# Editing a nanobody against CmoB

The target was CmoB, the tRNA 5-methoxyuridine(34)/uridine 5-oxyacetic acid(34) synthase from Pseudomonadota.

Target sequence: MFYHRRSPIEHLLALKDCLVKGGELVLETLVVEGDQHQVLVPEDRYAQMRNVWFLPSVPALELWLRRAGFSDVRCVDVSVTSVEEQRGTEWMKYQSLSDFLDPTDHSKTIEGLPAPIRAVIVAKK

Starting nanobody, numbered sequentially: QVQLQESGGGLVQAGGSLRLSCAASGSSISTYYVGWYRQAPGKQREFVAISLRRYPYYAGSVKGRFTISRDNAKNTVYLQMNSLEPEDTAVYYCNVNNGRGEYWGQGTQVTVSA

All structures and binding effects here came from computer predictions, and none was measured.

## Mutant 1

The binder received asparagine in place of Leu52 and phenylalanine in place of Tyr57, both in CDR2, plus arginine in place of CDR3's Glu102. Leu52 had packed against target Glu33 and Ile117, Tyr57 had hydrogen-bonded to the target's Gly34 backbone and touched Val58 and Pro59, and Glu102 had grazed target Ser82.

These edits weakened predicted binding. No reliable pose emerged, but losing a hydrophobic contact or the tyrosine hydroxyl could have contributed.

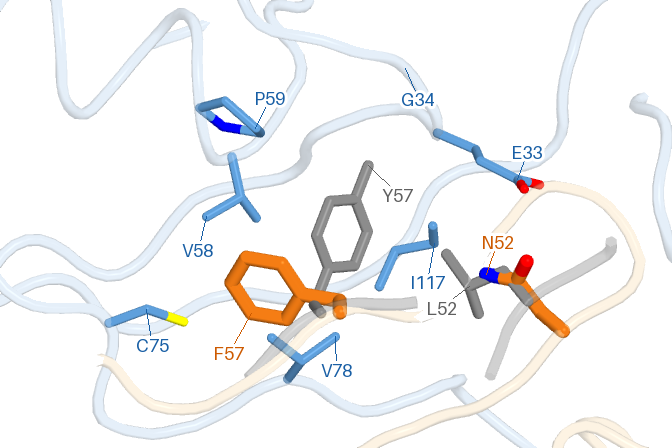
Phe57 and Asn52 overlaid on the earlier pose near Glu33, Gly34 and Ile117, with old side chains gray, new ones orange and target residues blue. In every panel, a dashed line is a polar contact in that particular model; only those that persist from model to model count as bonds in the text.

## Mutant 2

This mutant had threonine in place of Arg53 (CDR2) and asparagine in place of Gly99 (CDR3). Arg53 had touched target Ser107 and hydrogen-bonded through its backbone to Glu33, while Gly99 had only brushed the target.

Predicted binding stayed put. Thr53 exchanged the Ser107 contact for a second bond to Glu33, and Asn99 reached target Leu101 and His106, with no evident net benefit.

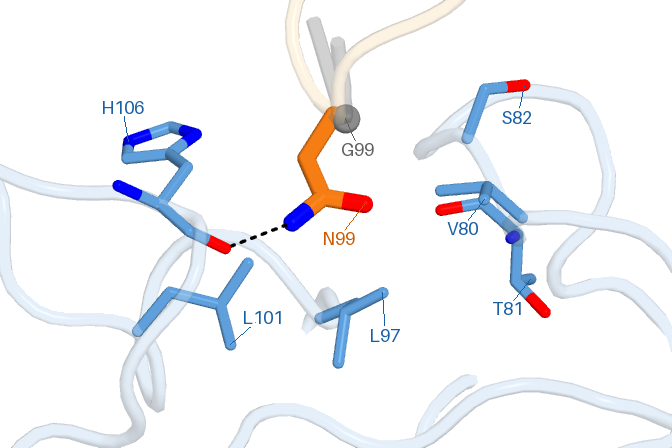
Asparagine in place of Gly99, near target Leu101 and His106.

## Mutant 3

CDR3 took aspartate in place of the barely engaged Gly99 and lysine in place of Arg100, which had rested on target His106.

The binder was predicted to bind as before. Asp99 met target Leu97 and Leu101 and hydrogen-bonded to His106. However, Lys100 hardly reached His106, and binder Asn97 and Asn98 each lost a contact, so gains and losses may have cancelled.

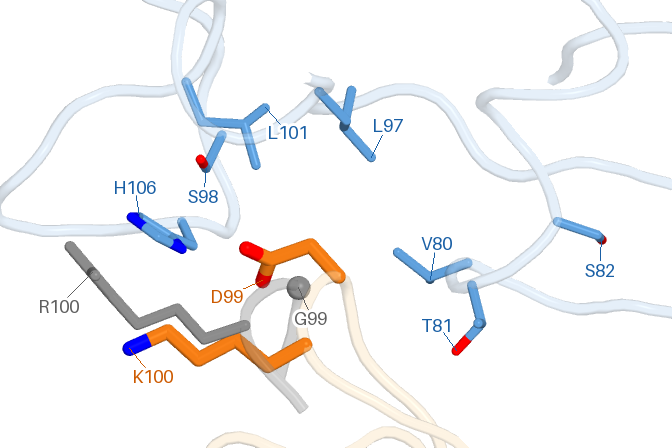
Asp99 and Lys100 with target Leu97, Leu101 and His106.

## Mutant 4

Here the edits were isoleucine in place of Gly99 and glutamine in place of Glu102, two residues that had only skimmed the target around Ser82.

According to the prediction, this made the binder better at holding the target, and it became the running best. Ile99 packed against target Val80, Ser98 and Leu101, while Gln102 stayed peripheral. Covering that largely hydrophobic patch probably outweighed contacts lost at binder Asn97 and Asn98, though neither edit was tested alone.

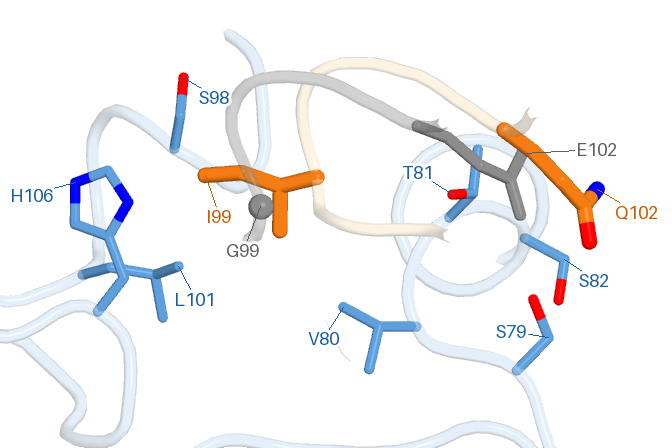
Ile99 and Gln102 with target Val80, Thr81, Ser98 and Leu101.

## Mutant 5

The only edit was lysine in place of Arg54, a CDR2 residue whose backbone had hydrogen-bonded to target Glu33.

The modelled complex was about equally stable. Lys54 kept that bond, as expected for a main-chain contact. Neighboring Arg53 lost a salt bridge to target Asp105 at no apparent cost.

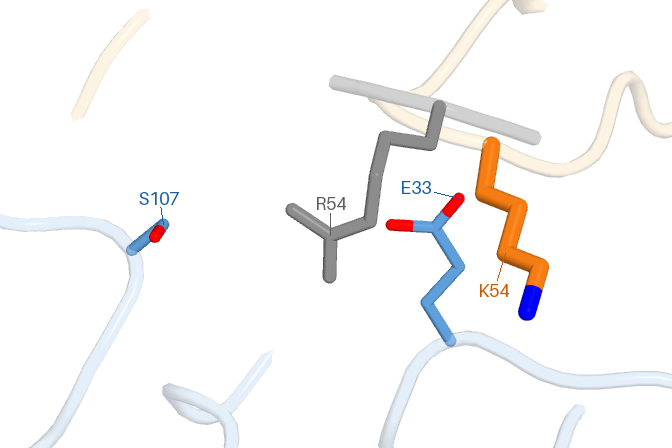
Lysine in place of Arg54, near target Glu33 and Ser107.

## Mutant 6

This mutant paired asparagine in place of Leu52 with tyrosine in place of Gly101. The leucine had lain against target Glu33 and Ile117, and the CDR3 glycine had grazed Thr81.

The predicted interaction was severely undermined, leaving no trustworthy pose. Both mutants carrying Asn52 lost ground, suggesting that a polar amide suited Ile117 poorly, although the bulky Tyr101 could also have interfered.

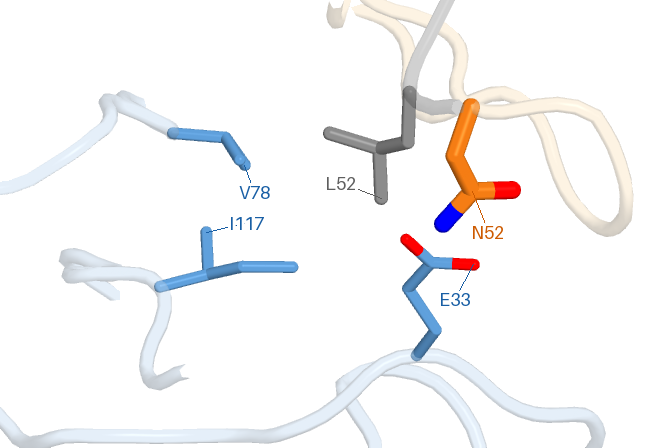
Asparagine in place of Leu52, with target Glu33, Val78 and Ile117.

## Mutant 7

The edits were phenylalanine in place of Tyr33 (CDR1), valine in place of Ile50 (CDR2) and serine in place of Arg53. Tyr33 had packed on target Val80 and Ile50 on Val78, while Arg53 had reached Asp105 and Ser107.

Together they weakened predicted binding. Phe33 and Val50 kept their partners, and Ser53 bonded to target Glu33 as threonine had. The smaller valine may have packed less snugly, but the contacts singled out no cause.

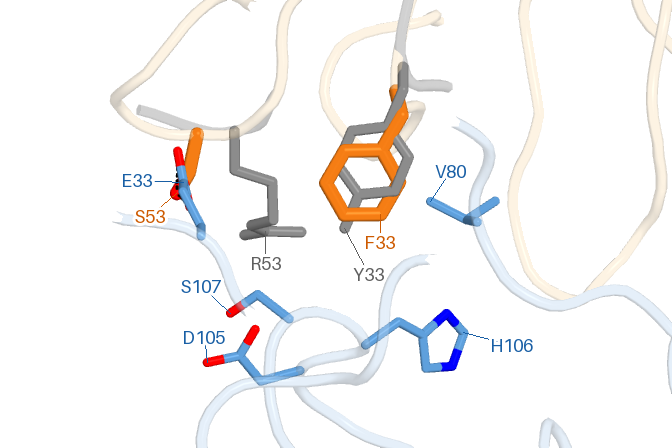
Ser53 and Phe33 with target Glu33, Val80, Asp105 and Ser107.

## Mutant 8

CDR2 received serine in place of Pro56, which had made no consistent target contact.

Predicted binding went up, making this the running best, with Ile99 and Gln102 retained. Ser56 had no steady partner either. However, framework Gly60 gained a backbone hydrogen bond to target Cys75 and framework Lys63 a salt bridge to target Glu62, while binder Tyr37 lost a bond to Asp77. Removing proline's rigid ring plausibly let the adjoining framework settle against the target.

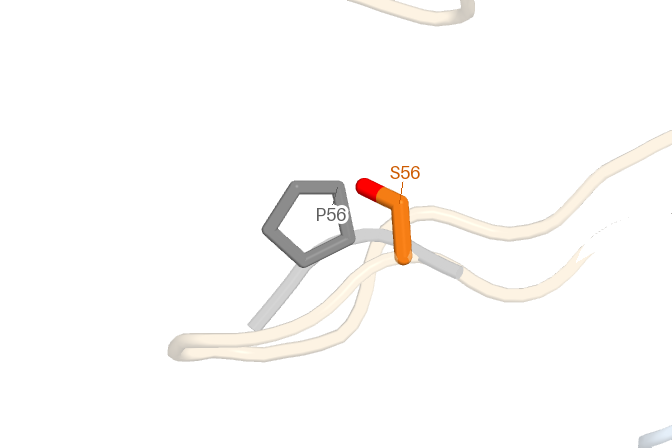
Serine in place of Pro56, with no target residue near enough to show.

## Mutant 9

This mutant had asparagine in place of Tyr55, a CDR2 residue that had lain along the target's Glu33, Gly34 and Asp35 loop and bonded through its backbone to Glu33.

The binder was predicted to bind far less readily. Asn55 kept the backbone bond but no longer reached Asp35, and binder Ile99 lost contact with target His106. The broad aromatic ring was probably important for covering this loop.

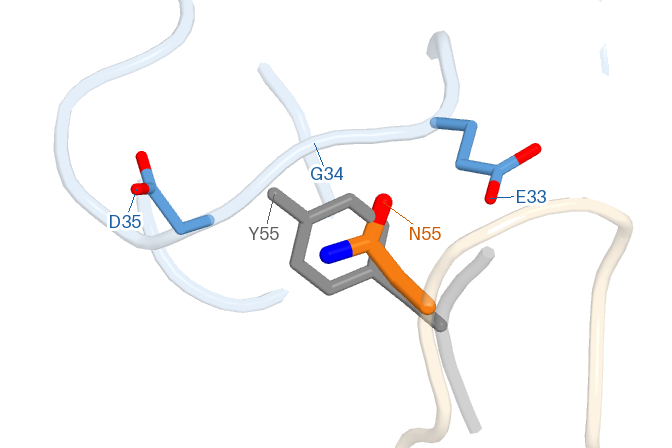
Asparagine in place of Tyr55, beside target Glu33, Gly34 and Asp35.

## Mutant 10

The binder took valine in place of Ile50, arginine in place of Tyr55 and tyrosine in place of Arg100. The old residues had touched target Val78, the Glu33 loop and, faintly, His106, respectively.

According to the prediction, it became much worse at holding the target. All three replacements made contact there, but despite new hydrogen bonds elsewhere, the framework lost its links to target Cys75 and Glu62, and binder Phe47 left Val78. Arg55 spanned the same acidic loop as tyrosine, hinting that reach and positive charge could not replace the ring, though the other edits confounded this.

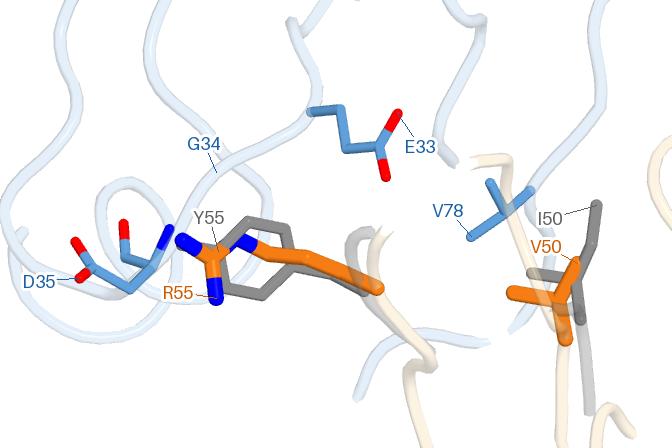
Arg55 and Val50 with target Glu33, Gly34, Asp35 and Val78.

## Mutant 11

CDR3 received glutamine in place of Asn98, which had lightly touched target Val80 and Thr81.

The modelled complex was less stable. Gln98 merely grazed Val80, and so small a contact change did not explain the decline.

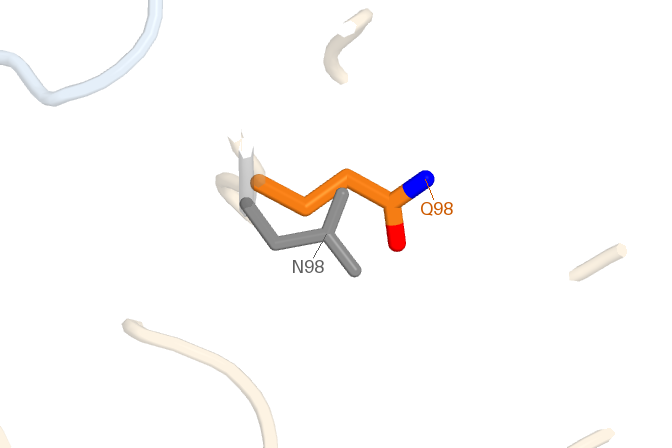
Glutamine in place of Asn98, with no target residue close enough to draw.

## Mutant 12

The edits were phenylalanine in place of Ile50, which had packed on target Val78, and aspartate in place of Arg100, which had brushed His106.

The predicted interaction was undermined. Both replacements kept those partners and two hydrogen bonds appeared elsewhere, but binder Phe47 and Tyr57 lost their packing on Val78. The larger ring may have crowded its neighbors off that strand, although the charge reversal could also have mattered.

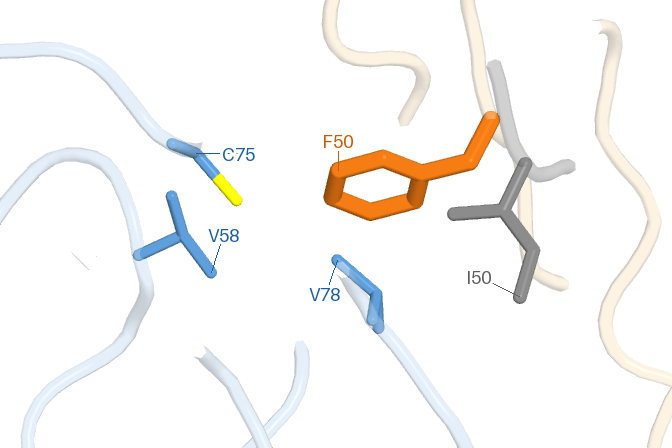
Phenylalanine in place of Ile50, near target Val58, Cys75 and Val78.

## Mutant 13

This mutant had serine in place of Arg53 and arginine in place of Tyr57. Arg53 had contacted target Glu33 and Ser107, while Tyr57 had bonded to Gly34 and packed against Val58, Pro59 and Val78.

These edits greatly weakened predicted binding, and no dependable pose was found. A charged side chain on that hydrophobic patch was the likelier problem, since Ser53 had allowed a pose earlier.

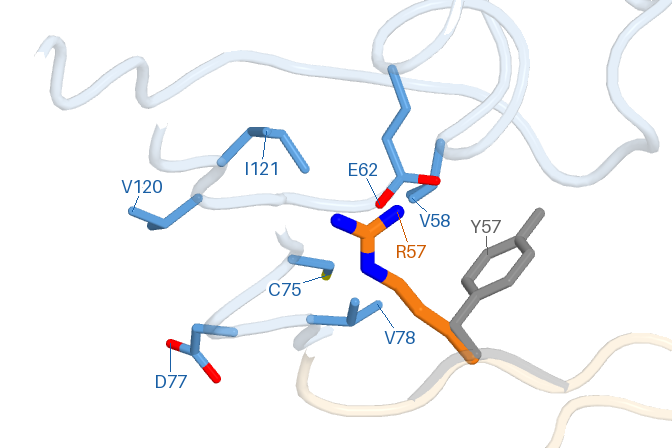
Arg57 overlaid on the earlier pose, near target Val58, Glu62, Asp77 and Val78.

## Mutant 14

The binder received threonine in place of Arg53, lysine in place of Arg54 and tyrosine in place of Ile99. Both arginines had made backbone bonds to target Glu33, and Ile99 had touched Leu97, Ser98, Leu101 and His106.

Predicted binding went up, and this became the running best. Tyr99 packed against target Val80, Leu97, Leu101, His106 and Ala115 and hydrogen-bonded to the Pro116 backbone, while Thr53 added a bond to Glu33. Tyrosine's ring and hydroxyl were the probable source of the gain, as the other two edits had appeared in neutral mutants, but it was not tested alone.

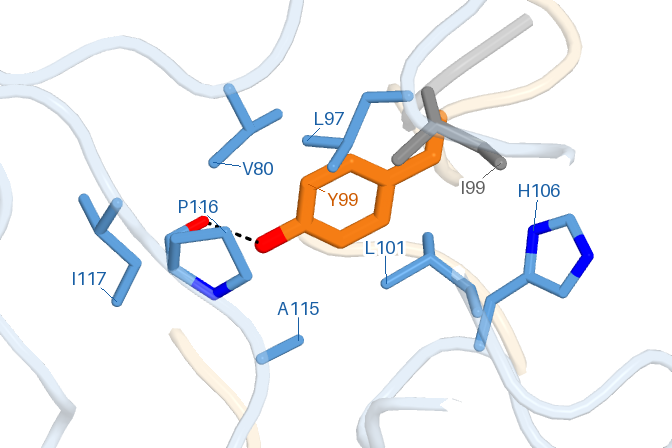
Tyrosine in place of Ile99, among target Val80, Leu97, Leu101, His106 and Pro116.

## Mutant 15

The edits were threonine in place of Tyr57, phenylalanine in place of Tyr58 and serine in place of Arg100. Tyr57 had engaged target Gly34, Val58, Pro59 and Val78, Tyr58 had grazed Cys75, and Arg100 had hydrogen-bonded to His106.

The binder was predicted to bind much less readily. Thr57 retained only target Val58, Phe58 still grazed Cys75, and Ser100 scarcely reached His106. Shortening side chains at two contact sites probably explained the drop.

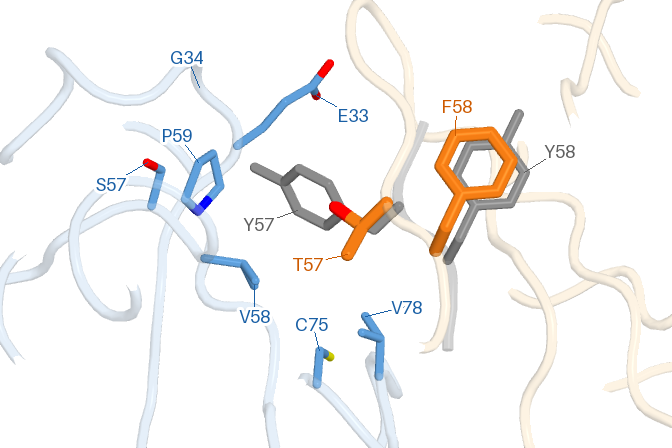
Thr57 and Phe58 with target Gly34, Val58, Pro59, Cys75 and Val78.

## Mutant 16

This mutant had tyrosine in place of Asn98, whose backbone had hydrogen-bonded to target His106.

According to the prediction, the binder became worse at holding the target. That bond vanished, and neighboring Tyr99 lost target Val80, Ala115 and Pro116. Since glutamine also did worse here, the compact asparagine may have helped shape CDR3.

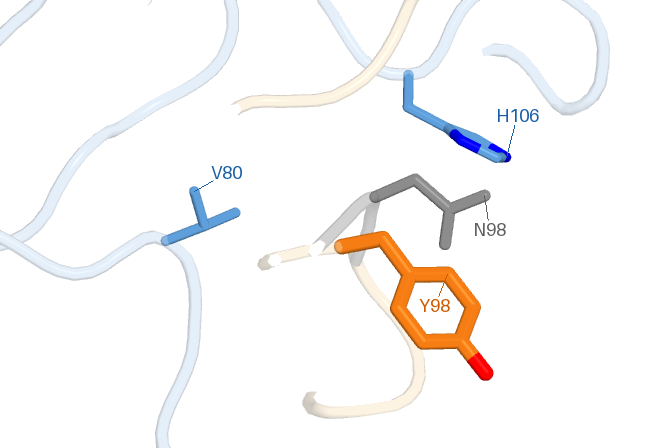
Tyrosine in place of Asn98, near target Val80 and His106.

## What CmoB wants from a binder

The best design was mutant 14, which carried Thr53, Lys54, Ser56, Tyr99 and Gln102 and was predicted to bind far better than the start.

Its sequence: QVQLQESGGGLVQAGGSLRLSCAASGSSISTYYVGWYRQAPGKQREFVAISLTKYSYYAGSVKGRFTISRDNAKNTVYLQMNSLEPEDTAVYYCNVNNYRGQYWGQGTQVTVSA

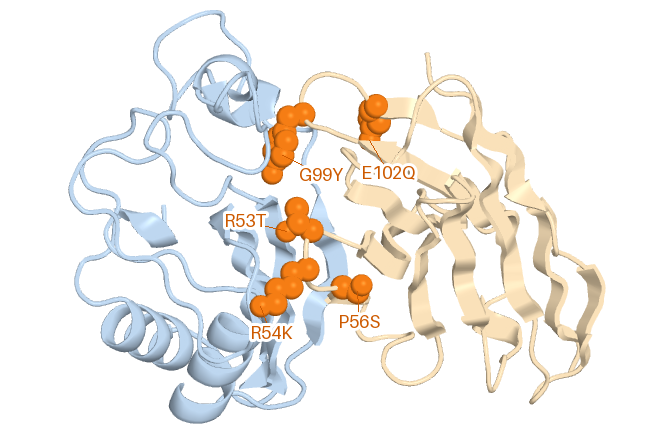
The final complex, with the target pale blue, the binder pale orange and side chains differing from the start as orange spheres.

The predictions favored hydrophobic cover for target Val78, Val80 and Ile117, supplied by binder Tyr33, Phe47, Ile50 and Leu52. They favored tyrosine at binder position 55 along the Glu33 loop, at 57 against Val58 and Pro59, and at 99 beside Leu97, Leu101 and His106. Binder positions 53 and 54 bonded to Glu33 through their backbones and tolerated some variation, while serine beat proline at 56, apparently by aiding framework contacts.

The predictions argued against replacing binder Tyr55 or Tyr57, enlarging Asn98, resizing Ile50 or making Leu52 polar. Of these warnings, only those for positions 55 and 98 rested on single edits.